Researcher: The target is a bacterial PIN domain-containing protein: MKKTDFYILDTKTLISAIILPDSVARKAFDKARISGQIVVSKETLDEFNGVLVRPKFDKYIPLDLRLEIIEEFEFVVKHISPKYTITDCRDEKDNKFLELALTVKAKAIITGDKDLLTLNPYHDILIINANEFLLTN

The starting design is a 78-residue minibinder: MRRRRRRRRRLFSFDILAIIYYLAMGKSEVEIEGMTEEEKEKFRRYQEEYAKIFKEDPELLEEVKELFKELEEVFKKR

How does it sit?

Modeller: All structures and binding effects here are computed predictions, not laboratory measurements. The binder's Leu11 and first helix, notably Phe14 and Leu17, cover a hydrophobic target patch including Ile18, Phe29 and Ile69. Its third helix runs past the target's Tyr60, Ile19 and Leu20. Each round tests replacements in the binder against the baseline, the best design so far.

Researcher: What do R7H and R78F do together?

Modeller: They are expected to hurt greatly. Binder Arg7 has a backbone hydrogen bond to target Arg33, while binder Arg78 has no stable contact. The variant cannot be placed reliably, so the cause is unclear.

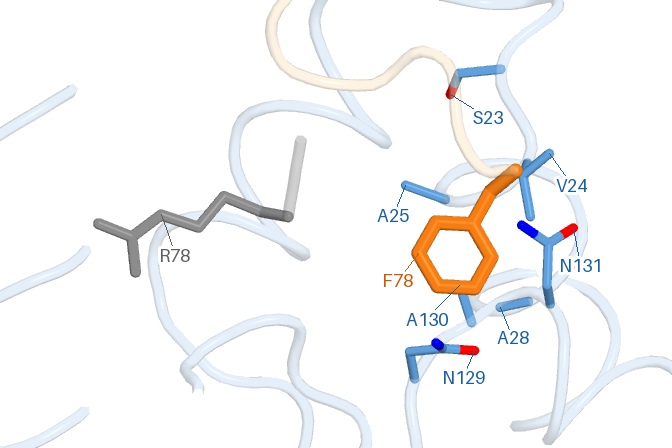
R78F overlaid on the earlier pose near target Ala25 and Asn131, with the old side chain gray, the new orange and target residues blue. Here and below, any dashes link polar atoms that lie close in one sampled model; a bond that most other predictions lack is treated as absent in the text.

Researcher: And L11F, in the loop before the first helix?

Modeller: It is predicted to be neutral. Both side chains touch target Phe29, Arg33, Glu72 and Val76, so the ring apparently fits without adding anything.

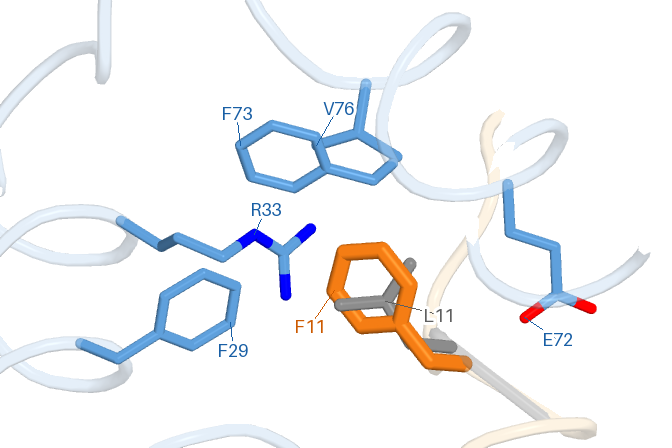
L11F beside target Phe29, Arg33 and Val76.

Researcher: What about R3Q, near the N-terminus?

Modeller: The predicted effect is negligible. Binder Arg3 only grazes target Phe75, and glutamine finds no lasting partner.

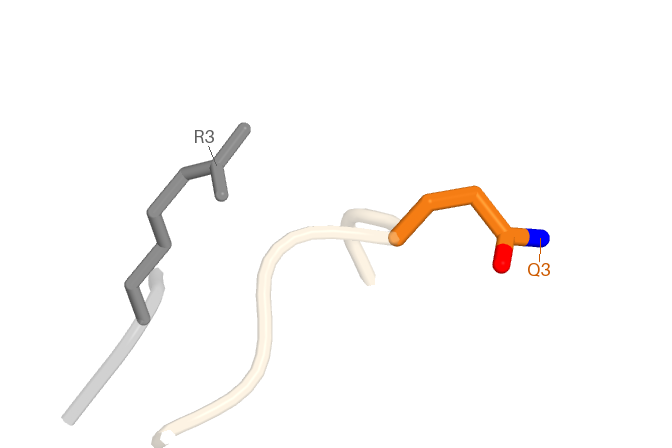
R3Q, with the old binder overlaid on the new pose and no target residue close enough to draw.

Researcher: How does F68M fare in the third helix?

Modeller: It is inferior by the score. Methionine keeps target Ile19 and adds Leu20, but binder Phe75 loses target Lys12. A rigid ring may support this helix better than a flexible chain.

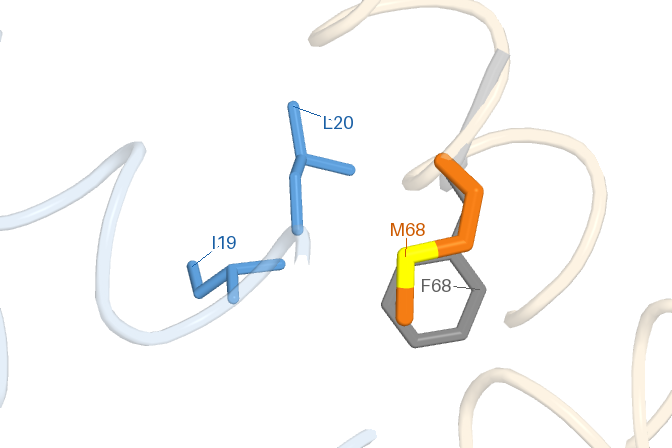
F68M with target Ile19 and Leu20.

Researcher: And V64W, in the same helix?

Modeller: It is expected to hurt. Valine rests on target Tyr60; tryptophan also reaches Ile61, and binder Lys42 gains a salt bridge to target Glu68. These added contacts leave the decline unexplained.

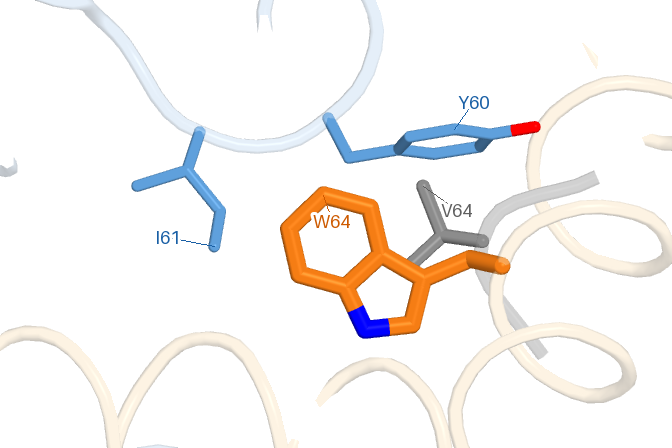
V64W with target Tyr60 and Ile61.

Researcher: What happens with F75L?

Modeller: The predicted effect is negative. Leucine keeps target Lys12 and Ser16 but loses Ile15, and binder Leu60 leaves target Lys59. The smaller side chain probably covers this surface less well.

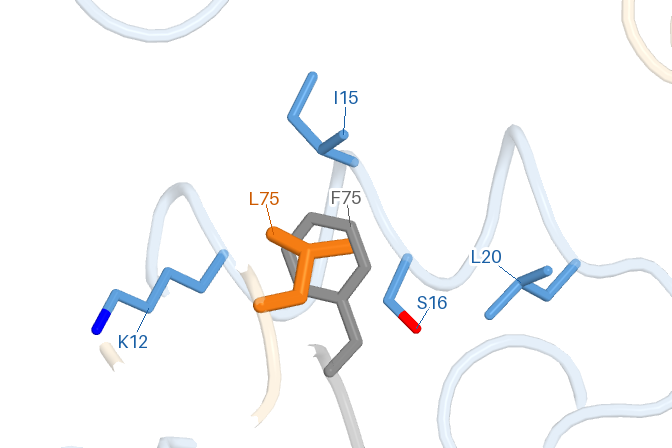
F75L near target Lys12, Ile15 and Ser16.

Researcher: How about V64H?

Modeller: It is predicted to be beneficial and joins the baseline. Histidine still lies against target Tyr60 and adds a hydrogen bond to its backbone. Binder Leu60 loses that tyrosine, while binder Leu71 gains target Leu20. The bridge from binder Lys42 to target Glu68 also appears, but it did with tryptophan too, so a compact, polar ring is the likelier advantage.

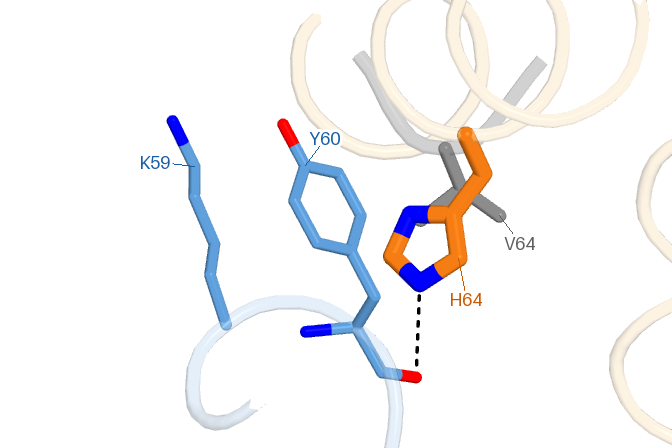
V64H beside target Lys59 and Tyr60.

Researcher: What of R9E with L67I?

Modeller: The pair is inferior by the score. Binder position 9 keeps its backbone hydrogen bond to target Arg33, and position 67 still touches target Tyr60. The contacts reveal neither why nor which replacement is responsible.

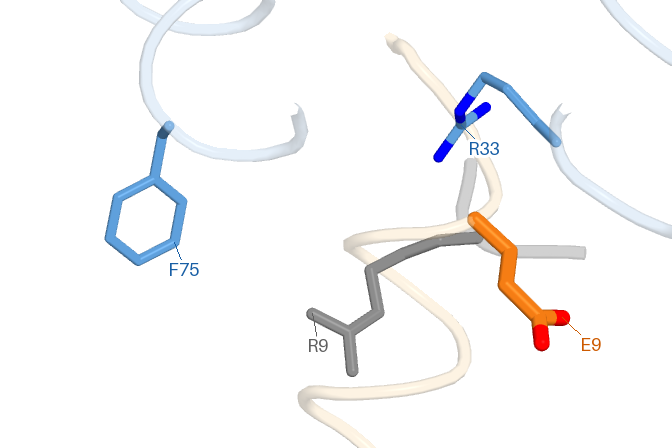
R9E near target Arg33 and Phe75.

Researcher: And S13I with E63Y?

Modeller: They are predicted to be strongly deleterious, leaving no dependable pose. In the baseline, binder Ser13 hydrogen-bonds to target Glu72 through both backbone and side chain, and binder Glu63 pairs with target Lys59. Removing the hydroxyl, the negative charge or both could be responsible.

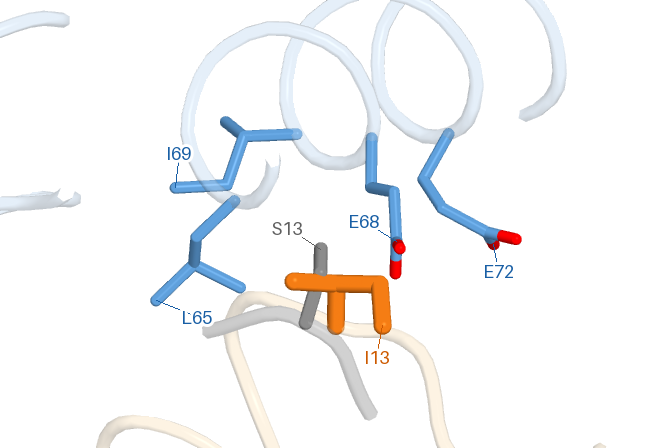
S13I among target Leu65, Glu68, Ile69 and Glu72.

Researcher: What does R78T do at the C-terminus?

Modeller: It is predicted to be neutral. In this baseline, binder Arg78 touches target Gly112 and the similarly charged Lys12. Threonine removes the like charge but keeps only Lys12, and binder Phe14 loses target Arg26, so the effects may cancel.

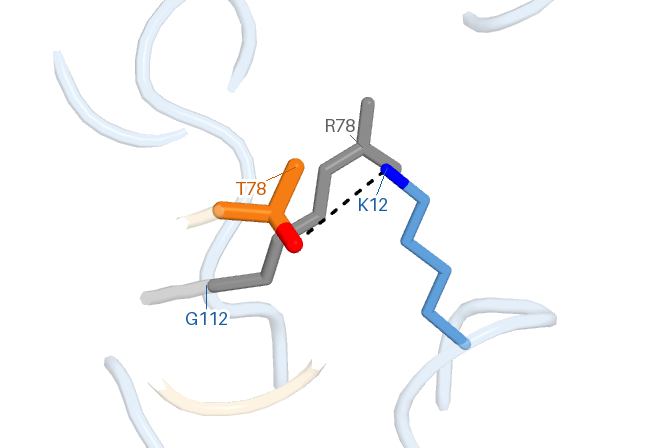
R78T near target Lys12 and Gly112, with the old binder overlaid on the new pose.

Researcher: How do K42L and L67H fare?

Modeller: Their predicted effect is strongly negative, and the binder's placement becomes uncertain. Leucine at 42, in the second helix, cannot form the salt bridge to target Glu68, and histidine puts a polar ring where binder Leu67 meets target Tyr60. Either could matter.

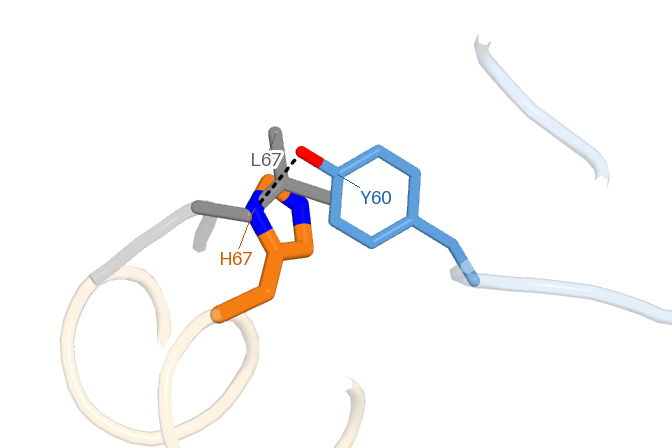
L67H beside target Tyr60.

Researcher: And L67F?

Modeller: It is superior by the score and is carried forward. Leucine touches only target Tyr60, whereas phenylalanine also reaches Phe57 and Ile61. A broad nonpolar ring plausibly fills this hydrophobic corner better, although binder Tyr50 loses target Pro62.

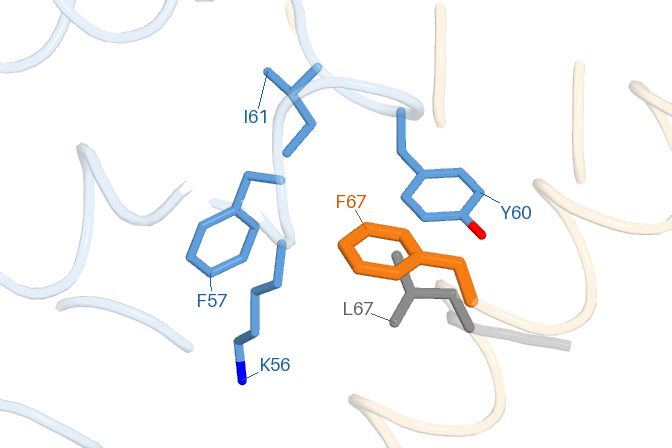
L67F with target Phe57, Tyr60 and Ile61.

Researcher: What about Y21R with F75H?

Modeller: They are expected to hurt badly. Arginine at 21, in the first helix, keeps target Pro21 and gains a salt bridge to Asp22, but loses Leu20. Histidine at 75 hydrogen-bonds to target Ser16 but gives up Ile15 and Leu20. The new polar bonds apparently fail to repay the lost hydrophobic cover, though the replacements cannot be judged separately.

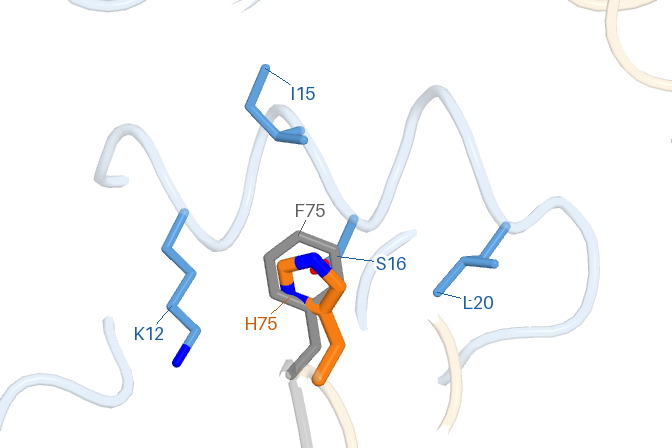
F75H near target Ile15, Ser16 and Leu20.

Researcher: And L11E?

Modeller: It is predicted to be deleterious. Glutamate forms a salt bridge with target Arg33 but abandons leucine's packing against Phe29, Glu72 and Val76. Since phenylalanine is tolerated, this site seems to want a nonpolar side chain.

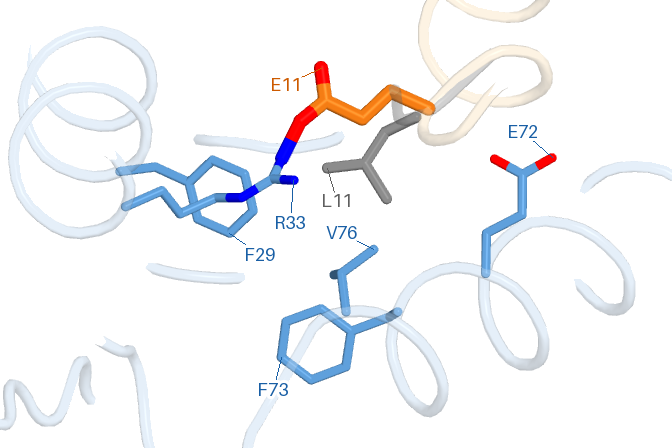
L11E near target Phe29, Arg33 and Glu72.

Researcher: What follows from F14Y with F67I?

Modeller: They are far inferior by the score, with no trustworthy pose. Binder Phe14 sits among target Ile18, Arg26, Phe29 and Ile69, where a hydroxyl may be hard to bury. Isoleucine at 67 removes the ring spanning target Phe57, Tyr60 and Ile61. Neither can be blamed alone.

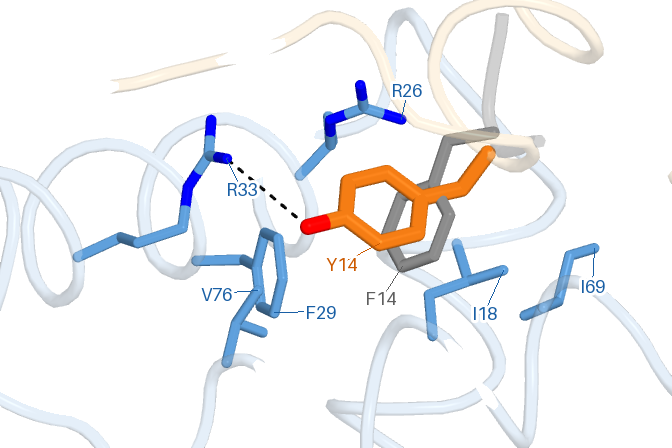
F14Y among target Ile18, Arg26, Phe29 and Ile69.

Researcher: How does R8Y do, in the N-terminal loop?

Modeller: Little change is predicted. Binder Arg8 has no persistent contact, and tyrosine merely brushes target Arg33.

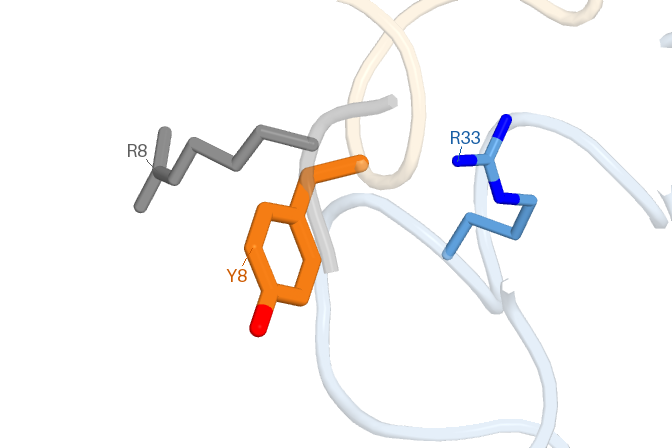
R8Y near target Arg33.

Researcher: And V74E with R78Q?

Modeller: They are expected to help, and both enter the baseline. Binder position 74 only skims target Lys12, before and after. Glutamine at 78 keeps target Gly112 and settles against Lys12 without arginine's like charge, while binder Phe75 loses target Ile15 and Leu20. A more negative helix end may suit that lysine, but neither replacement is isolated, and removing the charge with R78T brought no gain.

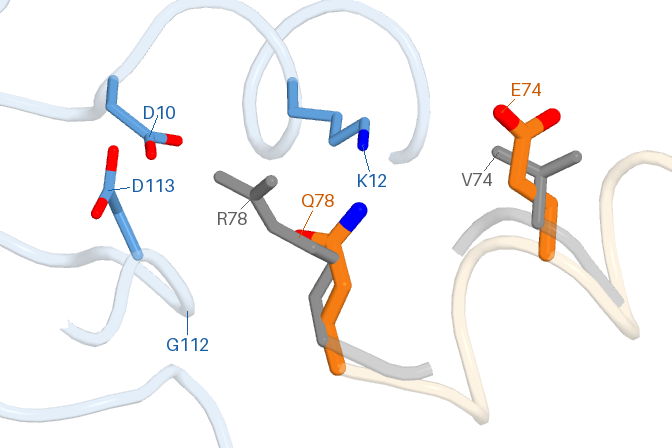
R78Q and V74E near target Asp10, Lys12, Gly112 and Asp113.

Researcher: Which design is best overall?

Modeller: The one carrying V64H, L67F, V74E and R78Q: MRRRRRRRRRLFSFDILAIIYYLAMGKSEVEIEGMTEEEKEKFRRYQEEYAKIFKEDPELLEEHKEFFKELEEEFKKQ

It is far superior to the start by the score, with a confidently predicted interface. Binder His64 still rests on target Tyr60, though its hydrogen bond is absent from this model.

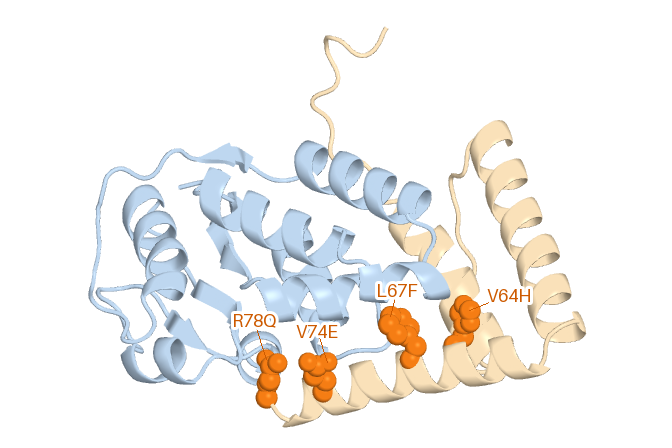
The final complex, with the target pale blue, the binder pale orange and changed side chains as orange spheres.

Researcher: So what does this target want?

Modeller: The predictions favor a nonpolar core: leucine or phenylalanine at binder position 11, with Phe14 and Leu17 alongside, over target Ile18, Phe29 and Ile69. Along the third helix, they favor histidine at 64 and phenylalanine at 67 beside target Tyr60, and phenylalanine at 68 and 75 near target Ile19 and Ser16.

Binder Ser13, Lys42 and Glu63 supply polar partners for target Glu72, Glu68 and Lys59, and Tyr21 covers target Leu20 and Pro21, though these are only replaced in pairs. Glu74 and Gln78 are favored together near target Lys12, while binder positions 3 and 8 seem tolerant. The predictions discourage tryptophan at 64, giving up the rings at 68 and 75, and trading hydrophobic packing for a salt bridge.